Engineer: The target is a DUF3108 domain-containing protein from Cytophagales: MLTCTRSFCQTVNQKYEIDIAGFRVGTMTVAQITSPGSVVYDQISDVEFWFFGKIKVYYKTVSRHDPTSRQLLHSDIDALSNHGNYQSDIIWKKDHYDINVRQYKYERKAIEPNPIDFTTMRLYFEEPVGRTRVFAEYFGNYATIEPTKKGSYRIRIDDREDEYFYTKGKLVKIIKKNPIKNFVIRSIE

The starting design is a 65-residue minibinder: SKDELKVAFLAEVILNFLGRGYPSEDELKEIFLDEAKEFGMDEDEAKELFKEVMKELKKIFGEAD

Predicted complex (target, then binder):
Amino acid sequence: MLTCTRSFCQTVNQKYEIDIAGFRVGTMTVAQITSPGSVVYDQISDVEFWFFGKIKVYYKTVSRHDPTSRQLLHSDIDALSNHGNYQSDIIWKKDHYDINVRQYKYERKAIEPNPIDFTTMRLYFEEPVGRTRVFAEYFGNYATIEPTKKGSYRIRIDDREDEYFYTKGKLVKIIKKNPIKNFVIRSIE
Amino acid sequence: SKDELKVAFLAEVILNFLGRGYPSEDELKEIFLDEAKEFGMDEDEAKELFKEVMKELKKIFGEAD
């Protein structure tokens, strides 16, 4: 018989809407699940709307960390669209990570010998005060963090830029830069 | 059809956006042309259609002047 006492598991959920040009096109849910054996981050983004036809996109990241050291142990990144399915993983071995990122028009296979603890999944739950970089699971590599004059944080990797907005330490909005109209991910809970 | 191509293009753009962030305009063109090739479209026709798609997207989803 499987037994799990809920008194040893703590879950923090956050829900966001995904907006383009003021239209809600989907939702993003994130969870931080703390137990004696791990801290797990779970993100699901689900986009479905009608434009020329039905657009359907699903994105999921599951990242598991050591509860004491906060070291990333394993990350799985799954993506599904109308056209293709993509899967990446990042796995800690005894003394290094095997990074196997395979996403649409982006691939990275790498060995990372240094432990990783501060990742983009943590940005949903922790304001990055004083931090200058964050490991981006999607890219399998580090992004830079730059505070802005308005008190937000600019996250950059390659030619990509996102801006994270916190109010009293809580993430309330993400603006994803794009040439048409910025995508806005906005807290709804 | 042209609508199916537009759907495939936007789905891949949104997938990229949710993971990596939004591609540059040059990368958007590359994504579109790659999808158009899979649909069997001539490259010159695809470049013209891309211009029309981007104009439509900017008109519908773009910033007001």

What does the site look like?

Analyst: It is a surface of strands and loops, mixing aliphatic and aromatic side chains with polar and charged ones. The three-helix starting binder, our first template, has no reliable placement on it. Every structure and outcome here is computed, and none is measured.

Engineer: Does Glu12Tyr + Phe17Glu + Leu28Tyr + Met54Leu reduce the binder's affinity?

Analyst: Yes, predicted affinity decreases. The edits span all three helices, but neither design docks convincingly, so contacts cannot explain the loss.

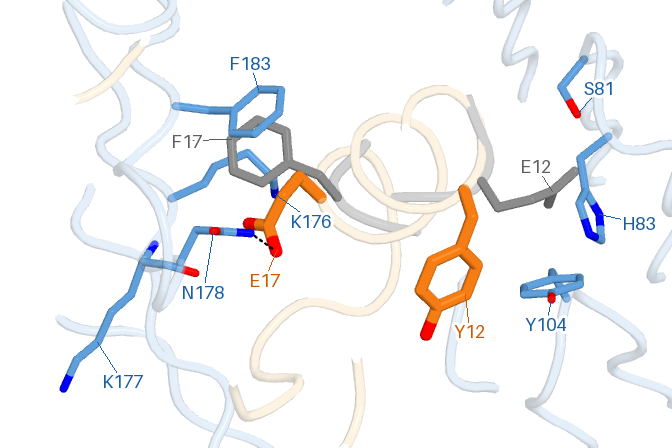
Phe17Glu and Glu12Tyr, with old side chains gray, new ones orange, and target residues including His83 and Phe183 blue. Here and below, any dashes link polar atoms that lie close in one sampled model; some don't hold up in repeat predictions, and the text doesn't count them.

Engineer: Does Ala11Leu + Arg20Tyr + Glu35Asp + Glu63Leu compromise binding relative to the template?

Analyst: Yes, it is predicted to. Helix 1 and a loop each lose a charge, and a helix 2 acid shortens. The placement remains unresolved.

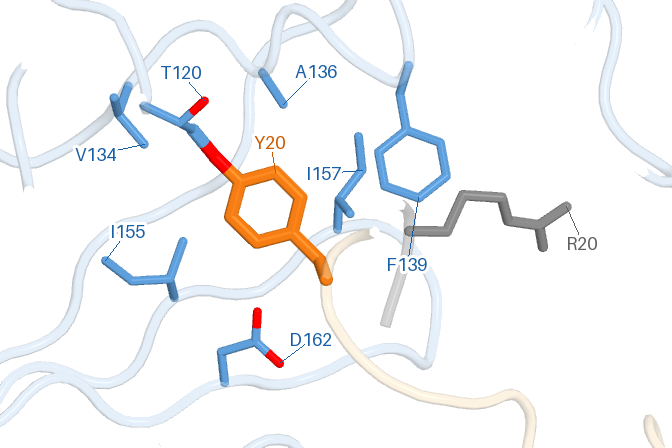
Arg20Tyr with target residues including Phe139, Ile157 and Asp162.

Engineer: Does Lys6Leu + Glu30Met make this a better binder?

Analyst: No, it is predicted to be about the same, so the template stays. Swapping these charges on helices 1 and 2 for hydrophobic side chains brings no dependable pose.

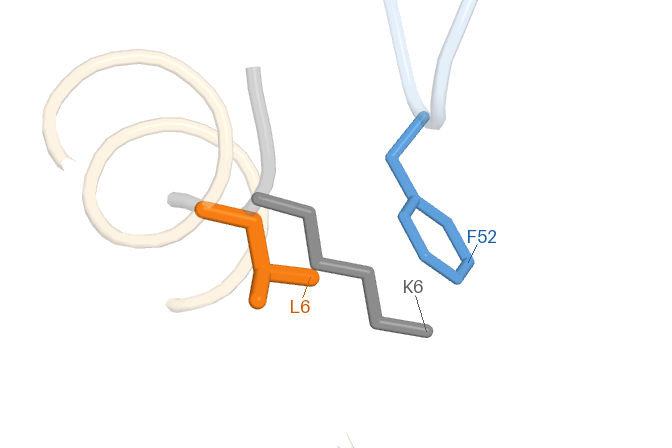
Lys6Leu with target Phe52.

Engineer: How does Ala11Leu alone alter recognition of the target?

Analyst: Modelled recognition worsens. This helix 1 position may have little room for bulk, although no trustworthy pose confirms that.

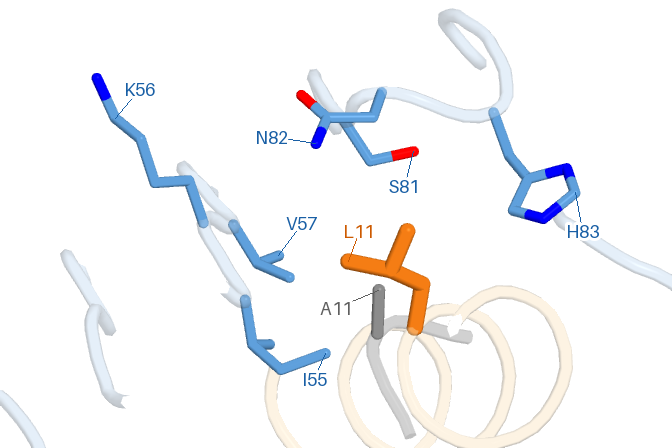
Ala11Leu with target residues including Ile55, Ser81 and Asn82.

Engineer: Does Glu27Leu + Asp34Leu reduce affinity?

Analyst: Yes, computed affinity falls. Helix 2 trades acids for leucines, but with the docking uncertain I cannot name a lost contact.

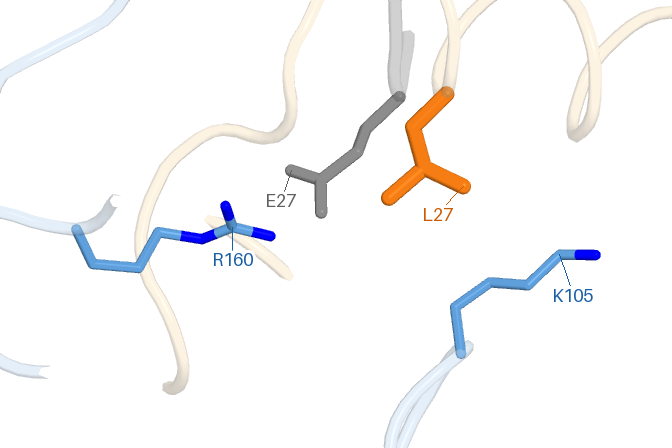
Glu27Leu with target Lys105 and Arg160.

Engineer: Does Ile14Trp + Leu18Asn + Glu27Asp + Glu30Tyr compromise binding?

Analyst: Yes, predicted binding suffers. Helices 1 and 2 each gain an aromatic ring, and binder position 18 turns polar. There is no settled interface to explain the result.

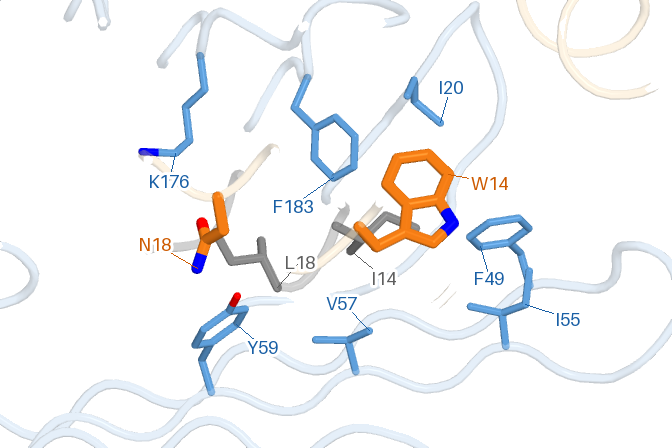
Ile14Trp and Leu18Asn with target residues including Phe49, Tyr59 and Phe183.

Engineer: Does Tyr22Ser make a better binder?

Analyst: Yes, it is predicted to, and this mutant becomes the template. The binder now has a credible placement. Its Ser22, in the loop after helix 1, hydrogen-bonds to the backbone of target Glu161 and Lys177 and rests against that lysine. A small hydroxyl side chain plausibly lets the loop approach backbone groups where a tyrosine ring would not fit.

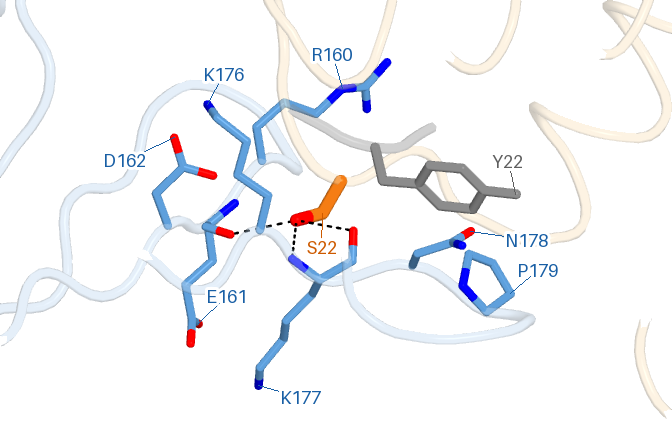
Tyr22Ser with target residues including Glu161 and Lys177.

Engineer: How does Asp3Ile + Ala11Val + Met54Tyr + Glu56Val alter recognition?

Analyst: It worsens in the prediction, and the pose becomes uncertain again. In the template, Ala11 meets target Asn82, while Met54 and Glu56 on helix 3 meet target Ile180 and Phe52, respectively. Crowding at position 11 would fit the earlier leucine result, but any of these edits could contribute.

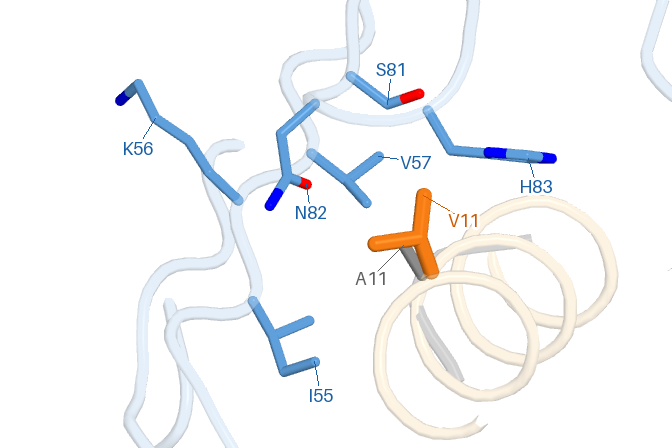
Ala11Val with target residues including Ser81 and Asn82.

Engineer: Does Leu10Ala + Phe17Asn + Leu18Met + Phe61Tyr reduce affinity?

Analyst: Yes, expected affinity drops, and the binder loses its clear placement. All these positions provide packing in the template. On helix 1, Leu10 reaches target Phe51, Phe52 and Ile55, Phe17 reaches target Phe183, and Leu18 reaches target Ile18. On helix 3, Phe61 lies against target Ile20 and Ile180, among others. Smaller or more polar side chains probably suit these oily surfaces poorly.

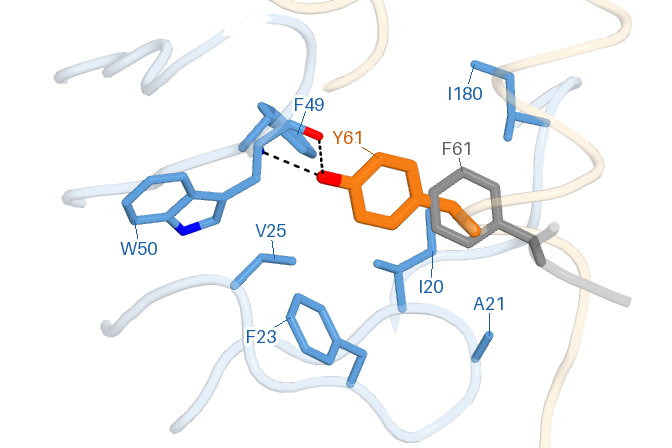
Phe61Tyr with target residues including Ile20, Phe23 and Ile180.

Engineer: Does Leu28Met + Glu35Ile compromise binding?

Analyst: No, it is a large predicted improvement and becomes the template. Both edits lie on helix 2. Met28 keeps leucine's contact with target Pro179. Ile35 still leans on target His83 but gives up glutamate's hydrogen bonds to that histidine and target Tyr104. Meanwhile, binder Glu12 switches its hydrogen bond from target Ser81 to His83 and gains contact with target Tyr86. Removing a competing acid may free the histidine, though neither edit is tested alone.

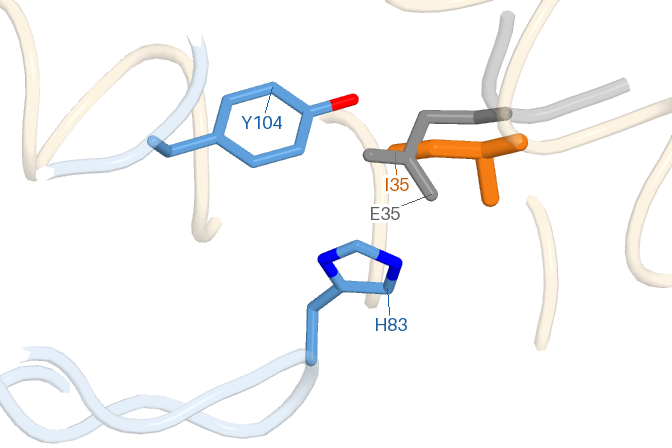
Glu35Ile with target His83 and Tyr104.

Engineer: Does Leu10Val + Ala11Ser + Phe17Leu + Pro23Leu make a better binder?

Analyst: Yes, by prediction, and all are carried forward. Binder Val10 keeps target Ile55 but loses Phe49 and Phe51. Ser11 stays small while adding contact with target Ser81 and a hydrogen bond to the backbone of target Asn82. Leu17 retains its backbone bond to target Lys176 and its packing with target Phe183, and adds target Asn178.

In the binder's loop, Pro23 only grazes the target, whereas Leu23 forms a backbone-to-backbone hydrogen bond with target Lys177. Proline lacks an amide hydrogen, so replacing it may permit that pairing, but the gain belongs to the whole set.

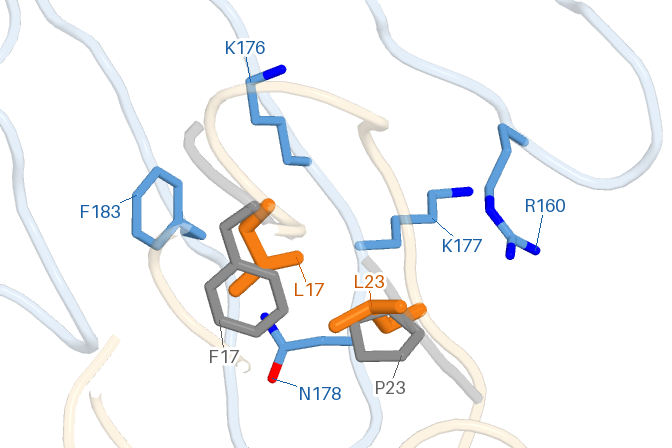
Phe17Leu and Pro23Leu with target residues including Lys176, Lys177 and Phe183.

Engineer: How does Val10Glu + Leu17Tyr alter recognition?

Analyst: Predicted recognition worsens sharply. Tyr17 keeps leucine's contacts and even adds a hydrogen bond to target Asn178. However, Glu10 puts a charge against target Phe52 and Ile55, and binder Met28 loses target Ile180. The cost of stripping water from a carboxylate on a hydrophobic surface is a plausible cause, though tyrosine may share the blame.

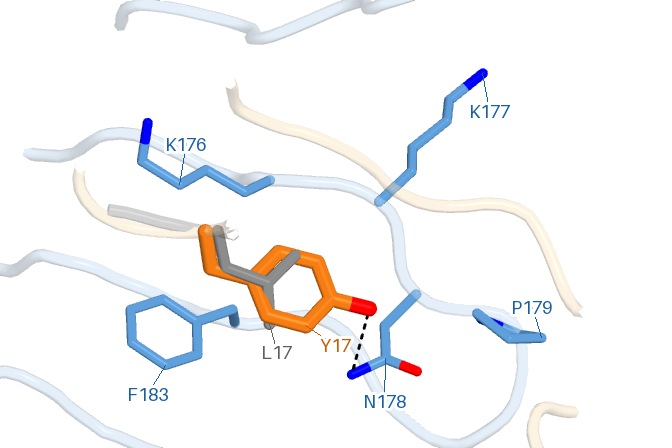
Leu17Tyr with target residues including Lys176, Asn178 and Phe183.

Engineer: Does Ser24Gln + Glu56Gln reduce affinity?

Analyst: No, computed affinity seems steady, and the template is kept. Binder loop position 24 only brushes target Pro179 either way, and Gln56 lies against target Phe52 as glutamate does. Binder Met54 loses target Ile180 with no evident net cost.

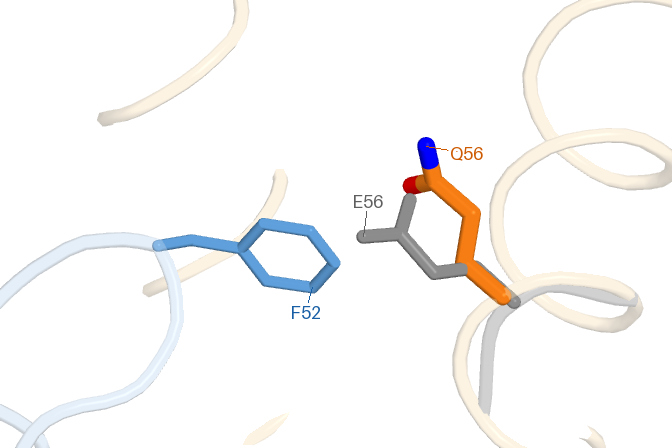
Glu56Gln with target Phe52.

Engineer: Does Glu27Asp + Val53Thr + Ile60Gln + Glu63Val compromise binding?

Analyst: No, modelled binding improves, making this the template. Asp27 preserves the salt bridge to target Arg160, despite sitting near the like charge of target Asp159. On helix 3, Thr53 gains contact with target Phe51, while Gln60 trades packing on that ring for a hydrogen bond to the backbone of target Trp50. Loop residue Val63 meets target Ile180 and Lys181, where glutamate has no lasting partner. Broader engagement by this end of the binder may explain the shared gain.

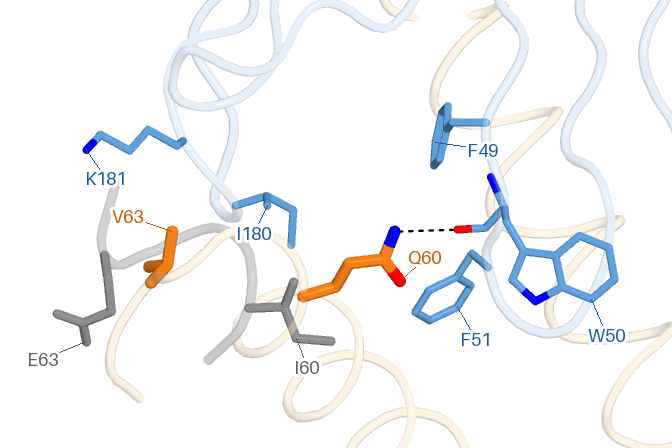
Ile60Gln and Glu63Val with target residues including Trp50, Ile180 and Lys181.

Engineer: Does Glu12Gly + Glu38Gln make a better binder?

Analyst: No, a worse one is predicted. Glycine removes the hydrogen bonds from binder Glu12 to target Ser81, His83 and Tyr86, along with most of its packing. On helix 2, Gln38 loses glutamate's hydrogen bond to target His83. Dismantling this polar network probably hurts, and glycine may also loosen helix 1.

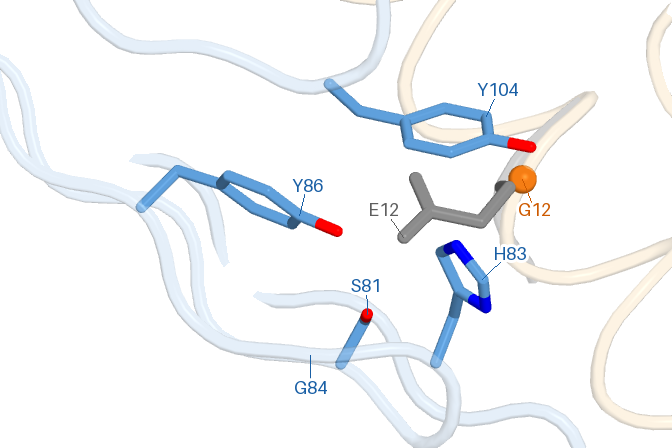
Glu12Gly with target residues including Ser81, His83 and Tyr86.

Engineer: How does Glu12Ala + Ile14Val + Leu23Tyr + Leu57Val alter recognition?

Analyst: It becomes far worse in the prediction. Ala12 touches target His83 and Tyr104 but cannot supply glutamate's hydrogen bonds. Val14 keeps target Val47, Phe49 and Val57 but no longer reaches Phe183. Binder Tyr23 retains its backbone bond and adds contact with target Arg160, and binder Val57 still meets target Phe51 and Ile180. The helix 1 losses look the likeliest causes, though neither is isolated.

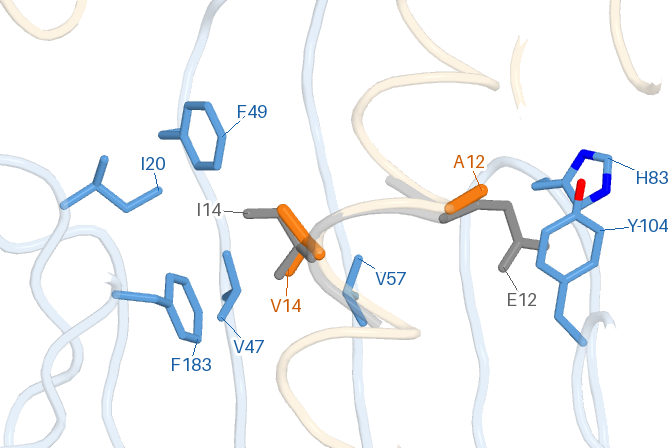
Ile14Val and Glu12Ala with target residues including Phe49, His83 and Phe183.

Engineer: Does Val7Phe + Glu25Leu reduce affinity?

Analyst: Yes, predicted affinity declines. Leu25 on helix 2 keeps the contact with target Pro179, and Phe7 adds target Lys54 to valine's partners. Further along helix 1, however, Ser11 loses target Ser81, Ile14 loses target Phe183, and Asn16 loses its hydrogen bond to target Arg160. The larger ring may nudge the helix out of position.

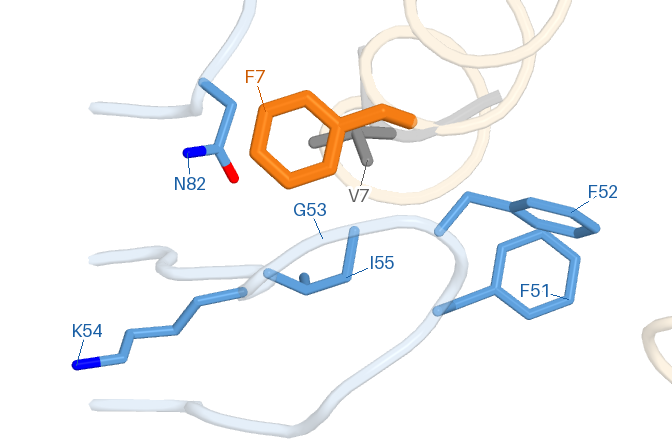
Val7Phe with target residues including Gly53, Lys54, Ile55 and Asn82.

Engineer: Which design comes out best overall?

Analyst: It carries Leu10Val + Ala11Ser + Phe17Leu + Tyr22Ser + Pro23Leu + Glu27Asp + Leu28Met + Glu35Ile + Val53Thr + Ile60Gln + Glu63Val. It is predicted to bind far better than the start, through a confidently modelled interface: SKDELKVAFVSEVILNLLGRGSLSEDDMKEIFLDIAKEFGMDEDEAKELFKETMKELKKQFGVAD

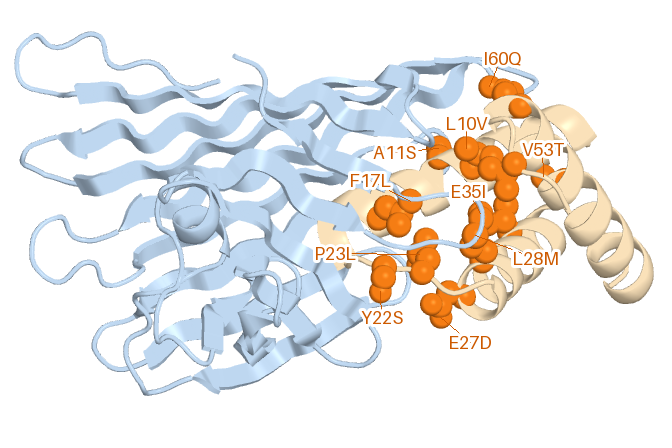
The final complex, with the target pale blue, the binder pale orange, and side chains that differ from the start as orange spheres.

Engineer: What does this target want from a binder?

Analyst: The predictions favor a hydrophobic face bordered by well-placed polar groups, although most preferences are inferred from grouped edits. Binder Val10, Ile14, Leu15, Leu17 and Leu18 provide aliphatic cover for the target strands around Phe49, Val57, Tyr59 and Phe183. Binder Met28, Leu57, Phe61 and Val63 gather around target Ile180.

At the edges, they favor small, hydrogen-bonding serines at binder positions 11 and 22, and a backbone free to pair at 23. Binder Glu12 serves target Ser81, His83 and Tyr86, with a nonpolar binder residue at 35 beside the histidine. Acids at binder positions 27 and 34 complement target Arg160 and Lys105.

In the binder, the predictions argue against bulk at 11 and 22 and, more tentatively, against a large ring at 7, a charge at 10, or shorter side chains at 12 and 14.